Designing a minibinder against an Actinomycetes GAF domain-containing protein

Target sequence, possibly a single domain of the protein: MNPYAALDTATSVLDVADTVRQLARRTTGADGATFVVREDRHCFYVDEDAISPLWKGQRFPIETCISGWAMLHSEPAVIPNTGVDERIPQAAYRPTFVKSLVMMPVGQPQPVAAIGIYWARIHTATATELAAVADLAARTATALQRVGLAGAPWAPNFKLDRSS

Starting minibinder, 78 residues: MYRRWFEEDESEEEFFEENDEFFQRFLEQHGLNLNISLRDFLESGSIDLSGFSEDAQRGFEFYYEEYKEAYEEFRRSR

Modelled complex:
Amino acid sequence: MNPYAALDTATSVLDVADTVRQLARRTTGADGATFVVREDRHCFYVDEDAISPLWKGQRFPIETCISGWAMLHSEPAVIPNTGVDERIPQAAYRPTFVKSLVMMPVGQPQPVAAIGIYWARIHTATATELAAVADLAARTATALQRVGLAGAPWAPNFKLDRSS
Amino acid sequence: MYRRWFEEDESEEEFFEENDEFFQRFLEQHGLNLNISLRDFLESGSIDLSGFSEDAQRGFEFYYEEYKEAYEEFRRSR
């Protein structure tokens, strides 16, 4: 069975987001996962699958979040301990279970999304875990190229992504 | 870090008010219509978790272990 069959046959960005939500956490046995898309200068946390709430439905300036860091640098963020990593916005993480994470950019050379994988413990992602997330990210990028992000139901935003 | 859970001049009431919102969202996320606050949960010492989903059990464990530790550190710092 191809575990990525739903991504390979997705017909809309909604199908892609839902499939990533269903697969991302379980590919690593982690405690949480997020699917994040880039909206110009913001990261939109589209969906999540986690043991307790993260940031689903919220938008952050791309320079202030770890998903933005990964997309702007076009490289994974591997963070074994969020409590001591300077890239982590501590106030946003304080109420969550997250102690460690991987943020994997989606798309090259200009990432358009990111997949976050989170643990409730201090943990350095293994090579196997990183490979699994990278494979999912690559498959997700292919699916997004096929279905497109234009016209996504979350973009236009009434209030959250416009300055006054 | 001693400040991951509270501000240095935060009152006990402020600590529970802010963190209870996250606990209530967790309960709602799992469809749990329990009528308990974070304070009630922490002071009870334990809840029989065997009837909950695996994800809910892990969420309760997080709230008990981390928030109880944070609250105990809060009290010691006052």
């Amino acid at each position: 069975m191809n575990p990525y069959a739903a991504l390979d046959t997705a017909t809309s960005v909604l199908d892609v987001a839902d499939t990533v939500r269903q697969l991302a956490r379980r590919t690593t046995g982690a405690d949480g996962a997020t699917f994040v898309v880039r909206e110009d200068r913001h990261c939109f946390y589209v969906d999540e699958d986690a043991i307790s709430p993260l940031w689903k439905g919220q938008r952050f300036p791309i320079e202030t979040c770890i998903s933005g860091w990964a997309m702007l640098h076009s490289e994974p963020a591997v963070i074994p301990n969020t409590g001591v990593d300077e890239r982590i916005p501590q106030a946003a993480y304080r109420p969550t279970f997250v102690k460690s994470l991987v943020m994997m950019p989606v798309g090259q050379p200009q990432p358009v999304a990111a997949i976050g994988i989170y643990w409730a413990r201090i943990h350095t992602a293994t090579a196997t875990e990183l490979a699994a997330v990278a494979d999912l990210a690559a498959r997700t990028a292919t699916a997004l190229q096929r279905v497109g992000l234009a016209g996504a139901p979350w973009a236009p935003n009434f209030k959250l992504d416009r300055s006054s | 870090m001693y400040r991951r859970w509270f501000e240095e001049d935060e009152s006990e009431e402020e600590f529970f008010e802010e963190n209870d919102e996250f606990f209530q969202r967790f309960l709602e996320q799992h469809g749990l219509n329990l009528n308990i606050s974070l304070r009630d949960f922490l002071e009870s010492g334990s809840i029989d978790l065997s009837g909950f989903s695996e994800d809910a059990q892990r969420g309760f464990e997080f709230y008990y272990e981390e928030y109880k530790e944070a609250y105990e550190e809060f009290r010691r710092s006052r």

The site centred on two target loops, Ile51 to Leu54 and Pro95 to Phe97, with the charged target residues Arg25, Asp31, Arg94 and Lys99 around them. The binder met it with helices 1 and 3 and its N-terminal loop. Every structure and outcome here reflects how a prediction model saw the interface, and none was measured in a lab.

1. Binder Trp5 to Gln and Arg58 to Met were predicted to make the design far worse at holding the target. Arg58, on helix 3, had formed a salt bridge with target Asp31 and rested against Ile51, despite lying near the target's positive Arg25. Trp5 had only grazed target Arg94 and Pro95. The candidate had no reliable placement. Methionine cannot supply the charge, a plausible cause, though neither substitution was tested alone.

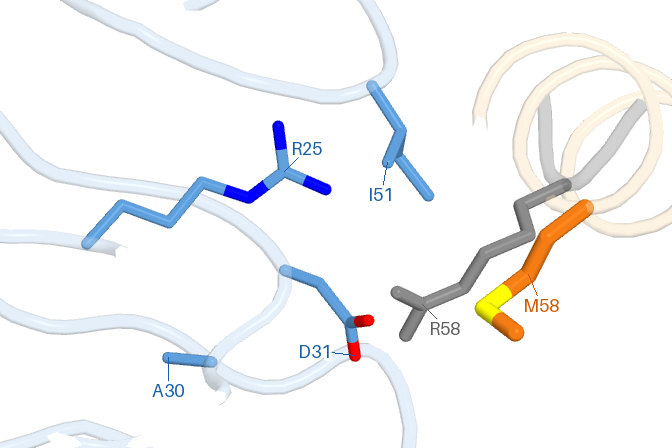
Binder Arg58 to Met on the earlier pose, with the old side chain gray, the new one orange, and target Arg25, Ala30, Asp31 and Ile51 blue. Throughout, dashed lines are the polar contacts of just the one model drawn; a bond that most other predictions lack is treated as absent in the text.

2. With binder Arg4 to Ser and Glu66 to Leu, modelled recognition was much poorer than in the starting design. Loop residue Arg4 had hydrogen-bonded to the backbone of target Arg94, and Glu66 on helix 3 had paired with target Lys99. No dependable pose emerged, perhaps because serine lacks the reach and leucine the charge.

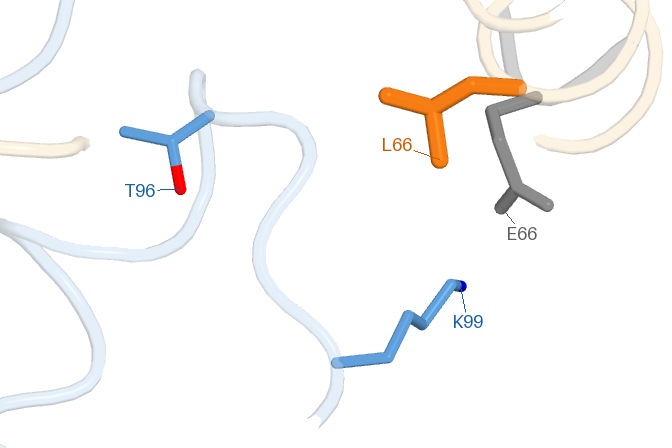
Binder Glu66 to Leu on the earlier pose, beside target Thr96 and Lys99.

3. Next came binder Asp55 to Phe and Glu66 to Trp, and predicted affinity worsened sharply. These helix 3 acids had paired with target Arg25 and Lys99, respectively. Bulky neutral rings cannot form salt bridges, which may explain why the binding mode became uncertain.

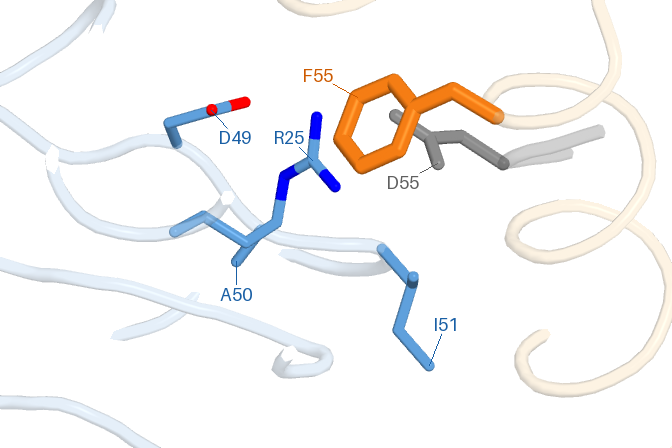
Binder Asp55 to Phe, with target Arg25, Asp49, Ala50 and Ile51.

4. According to the prediction, binder Tyr63 to Lys and Glu66 to Asp gave a better hold on the target. Tyr63, on helix 3, had leaned on target Ser52. In a shifted pose, Lys63 lay against target Pro95 and Thr96 and hydrogen-bonded to the backbone of Arg94 and Thr96, as suits a long, flexible donor. The shorter Asp66 had no steady partner. Binder Glu18 and Asn19 reached target Pro95 and binder Phe22 reached Pro53, while binder Gln29 left Pro53 and binder Phe62 left Thr96 and Phe97. Both substitutions were carried forward, with the credit undivided.

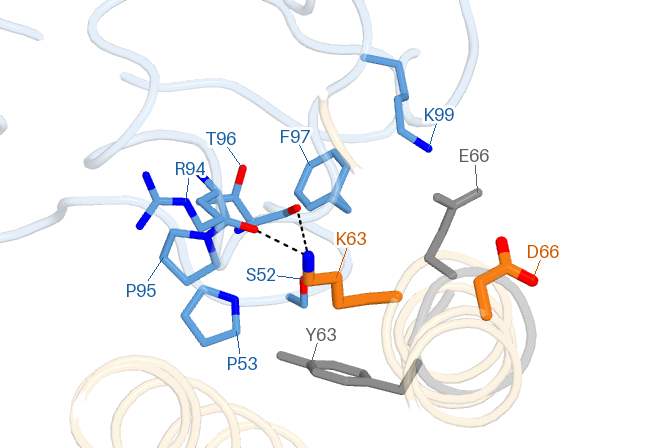
Binder Tyr63 to Lys and Glu66 to Asp, with target Ser52, Pro53, Arg94 through Phe97, and Lys99.

5. In the candidate with binder Arg25 to Ala and Lys63 to Ile, computed recognition improved over the best design so far. Binder Arg25, on helix 1, had contacted target Pro53 and bonded to the Leu54 backbone, whereas alanine only brushed Pro53. Ile63 kept none of the lysine's contacts, so those hydrogen bonds were apparently dispensable. The pose moved again, setting binder Trp5, Gln29 and His30 against target Pro95, Pro53 and Ile51, respectively. Binder Glu18 and Asn19 left Pro95, and Gln29 lost its bond to the target Ala50 backbone. The new fit may have outweighed the losses. Both substitutions were kept.

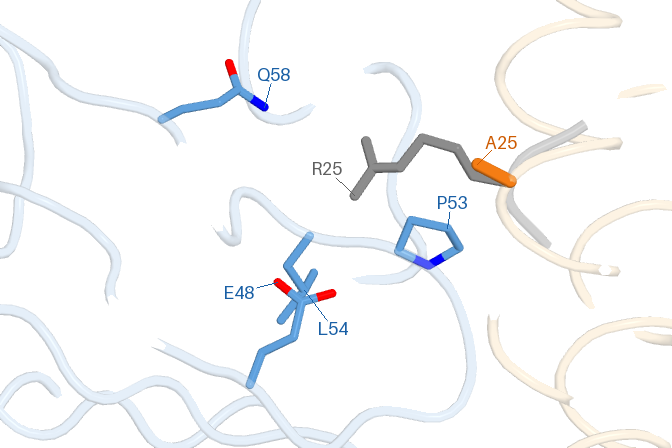
Binder Arg25 to Ala, with target Glu48, Pro53, Leu54 and Gln58.

6. Binder Arg3 to Tyr, Arg4 to Tyr, Asp55 to Lys and Arg58 to Phe went in together, and expected affinity fell steeply. The loop arginines had scarcely met target Arg94, but Asp55 and Arg58 had paired with target Arg25 and Asp31 while resting on Ile51. The candidate could not be placed with confidence. Facing an arginine with lysine and taking away Asp31's partner were the likelier problems.

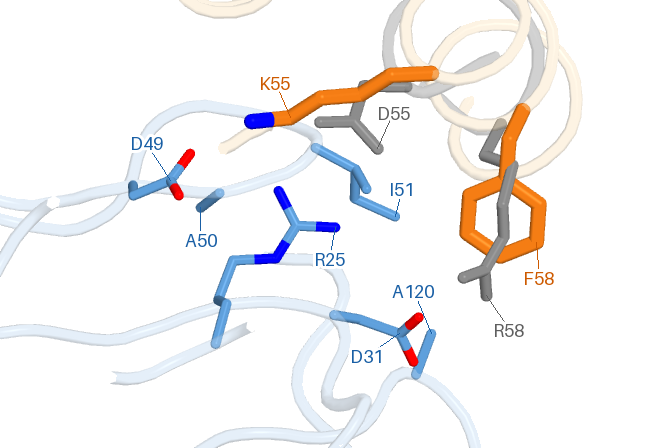
Binder Arg58 to Phe and Asp55 to Lys on the earlier pose, with target Arg25, Asp31, Asp49 and Ile51.

7. Binder Arg3 to Gln, Phe26 to Tyr, Phe62 to Met and Tyr67 to Ile made the predicted hold far worse. Phe26, on helix 1, had covered target Ser52 and Pro53. On helix 3, Phe62 had covered target Ser52, Thr96 and Phe97, and Tyr67 had bonded to the Pro95 backbone. Arg3 had been marginal. Isoleucine lacks tyrosine's hydroxyl, and the other ring changes may have spoiled the fit, but without a trustworthy pose the cause stayed open.

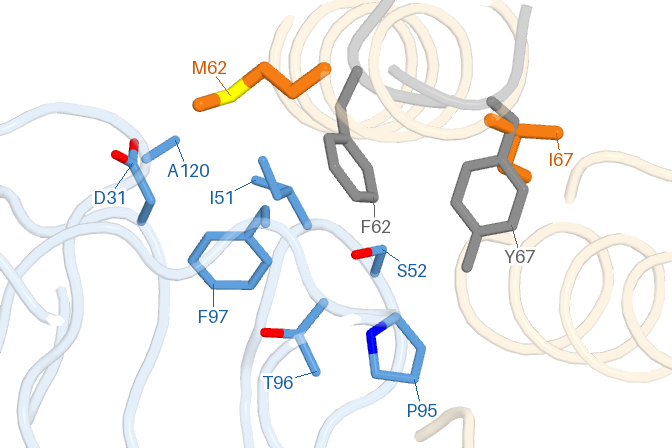
Binder Phe62 to Met and Tyr67 to Ile on the earlier pose, with target Ile51, Ser52, Pro95, Thr96 and Phe97.

8. With binder Gln29 to Leu and Phe62 to Tyr, modelled recognition was much poorer than in the best design so far. Gln29, on helix 1, had hydrogen-bonded to target Glu48 and lain over Ser52 and Pro53. The binder shifted, neither new residue held a steady contact, and binder Phe26 and His30 came off target Pro53 and Ile51. Leucine cannot replace the amide's hydrogen bond, and an added hydroxyl may have fitted badly by target Thr96 and Phe97.

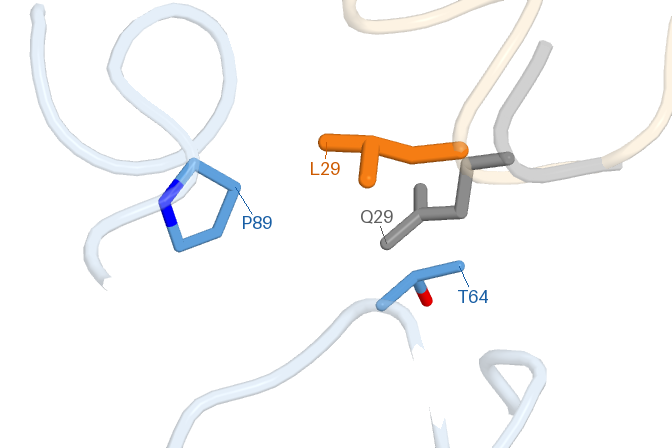
Binder Gln29 to Leu, with the old binder laid onto the new pose and target Thr64 and Pro89 drawn.

9. The next candidate carried binder Gln29 to Ala, His30 to Tyr, Arg58 to Lys and Phe62 to Asn, and computed affinity dropped heavily. His30, on helix 1, had nestled against target Ile51 and bonded to its backbone. Tyrosine may have been too large there, while alanine and asparagine offered less surface near target Ser52. Lysine kept a positive charge for target Asp31, but with so many changes and no settled pose, its adequacy remained unknown.

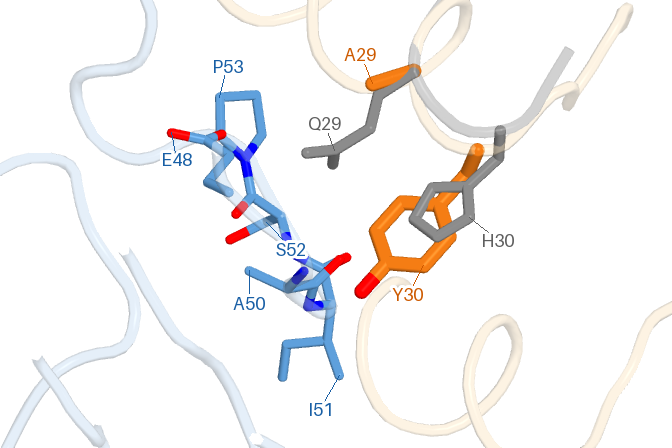
Binder Gln29 to Ala and His30 to Tyr on the earlier pose, with target Glu48 and Ala50 through Pro53.

10. By the prediction, binder Ala25 to Val and Arg58 to Trp left the design far worse at holding the target. Ala25 had only skimmed target Pro53, whereas Arg58 had engaged target Asp31 and Ile51. No convincing complex emerged. The lost charge was again the main suspect, although valine also favors helices less than alanine does.

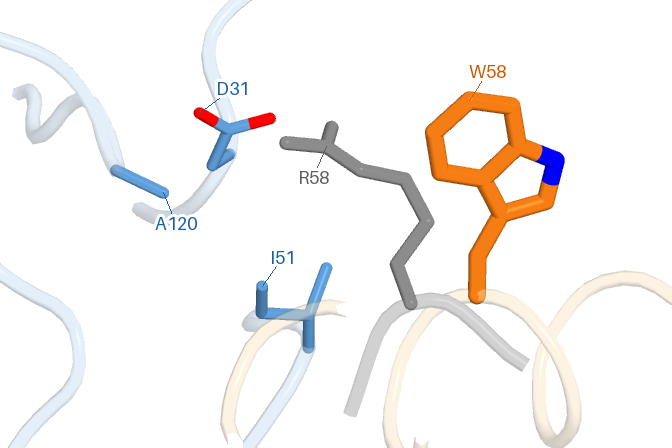
Binder Arg58 to Trp on the earlier pose, with target Asp31, Ile51 and Ala120.

11. With binder Arg3 to Tyr, Arg4 to Tyr, Trp5 to Phe and Phe16 to Trp, predicted recognition improved over the best design so far. The arginines had hardly touched target Arg94. After a shift in pose, Tyr3 sat against target Ala92, Tyr4 grazed Pro95, and Phe5 retained tryptophan's contacts with Arg94 and Pro95. Position 16, on helix 1, had no steady target contact before or after. Added ring packing or less positive charge near Arg94 may have helped. All four were carried forward, and since candidate 6 had the same tyrosines, its decline probably came from helix 3.

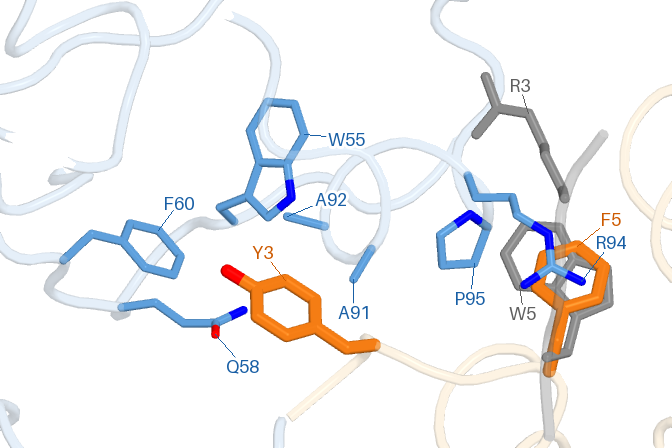
Binder Arg3 to Tyr and Trp5 to Phe, with the old binder laid onto the new pose near target Ala91, Ala92, Arg94 and Pro95.

12. Binder Phe22 to Leu and Asp66 to Val followed, and expected affinity worsened greatly. Phe22, on helix 1, had rested on target Pro53, and Asp66 had by now formed a salt bridge with target Lys99. The new pose was unreliable. Aromatic faces pair well with proline rings, so losing the ring, the charge or both could have been responsible.

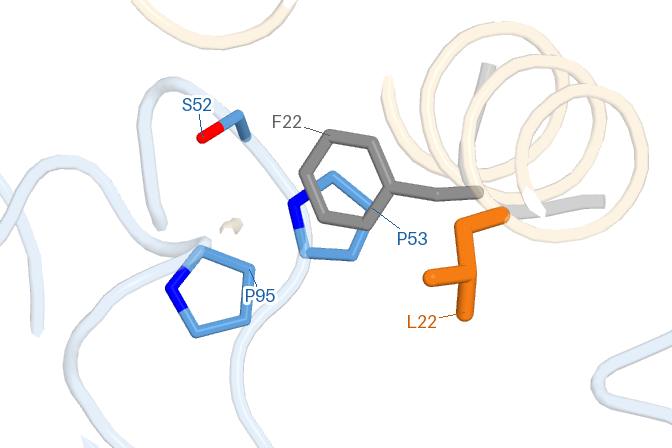
Binder Phe22 to Leu on the earlier pose, with target Ser52, Pro53 and Pro95.

13. Binder Asp55 to Leu and Asp66 to Glu were predicted to weaken the hold severely. Leu55 fitted against target Arg25, Ala50 and Ile51 and removed a like-charge encounter with Asp49, but gave up the salt bridge to Arg25. Glu66 did not keep target Lys99, and binder His30 lost its packing on Ile51. Glutamate had reached Lys99 in the starting design, so the missing acid at 55 seemed the likelier cause, though the preferred length at 66 may have changed with the pose.

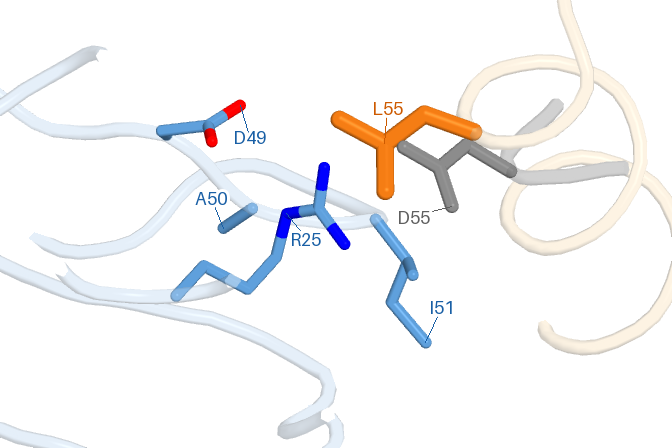
Binder Asp55 to Leu, with target Arg25, Asp49, Ala50 and Ile51.

14. In the candidate with binder Arg58 to Phe and Glu73 to Leu, computed recognition was far poorer than in the best design so far. These helix 3 residues had formed salt bridges with target Asp31 and Arg94, respectively. With neutral replacements the binder found no clear position, suggesting that hydrophobic bulk could not stand in for charge pairing.

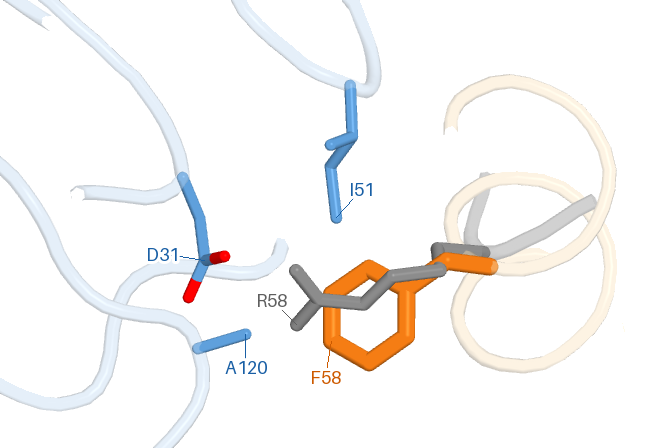
Binder Arg58 to Phe on the earlier pose, with target Asp31, Ile51 and Ala120.

15. Binder Phe26 to Trp and Glu73 to Lys were tried together, and modelled affinity worsened by a wide margin. Phe26 had lain over target Ser52 and Pro53, where tryptophan may have been too big. Lysine could have repelled target Arg94, which Glu73 had attracted. The pose was too uncertain to confirm either idea.

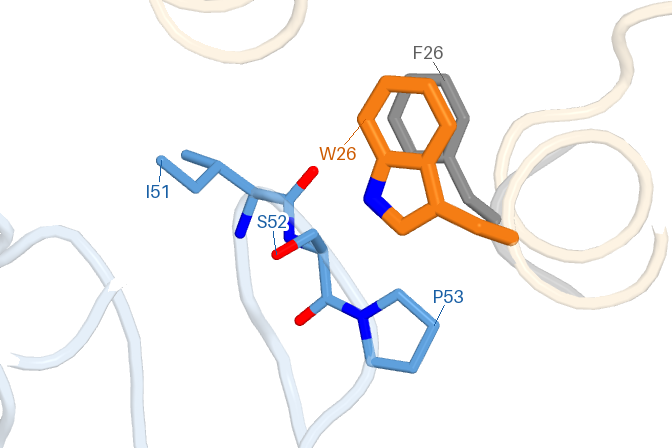
Binder Phe26 to Trp on the earlier pose, with target Ile51, Ser52 and Pro53.

The best design overall was candidate 11: MYYYFFEEDESEEEFWEENDEFFQAFLEQHGLNLNISLRDFLESGSIDLSGFSEDAQRGFEFIYEDYKEAYEEFRRSR

It carried Arg3 to Tyr, Arg4 to Tyr, Trp5 to Phe, Phe16 to Trp, Arg25 to Ala, Tyr63 to Ile and Glu66 to Asp. It was predicted to bind far better than the start, with a confidently modelled interface.

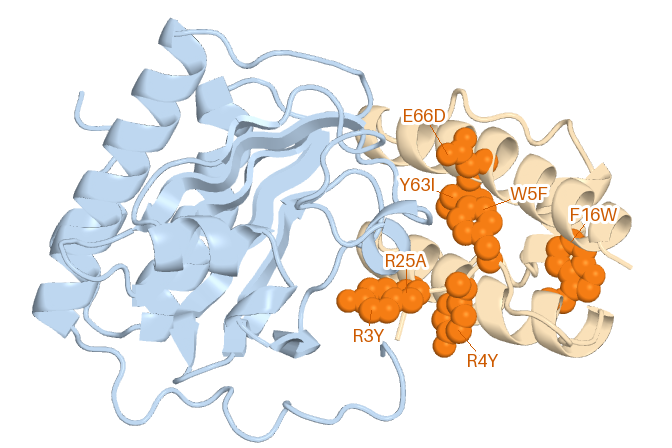
The final complex, with the target pale blue, the binder pale orange and side chains that differ from the start as orange spheres.

The predictions favored matched charges along binder helix 3: Asp55 for target Arg25, Arg58 for Asp31, Asp66 for Lys99 and Glu73 for Arg94. They also favored rings against the target loops, with binder Tyr2, Phe22 and Phe26 on Pro53, Phe62 on Thr96 and Phe97, Phe5 and Tyr67 on Pro95, and Tyr3 on nearby Ala92. Binder Gln29 and His30 supplied polar groups for target Glu48 and the Ile51 backbone, while binder positions 25 and 63 did not need their hydrogen bonds.

Because substitutions always came in groups, the preference at each position remained an inference. The predictions argued mainly against removing or reversing the helix 3 charges, especially at 55 and 58, and against reshaping binder residues 22, 26, 29, 30 and 62, where even candidates that swapped one aromatic for another fared much worse.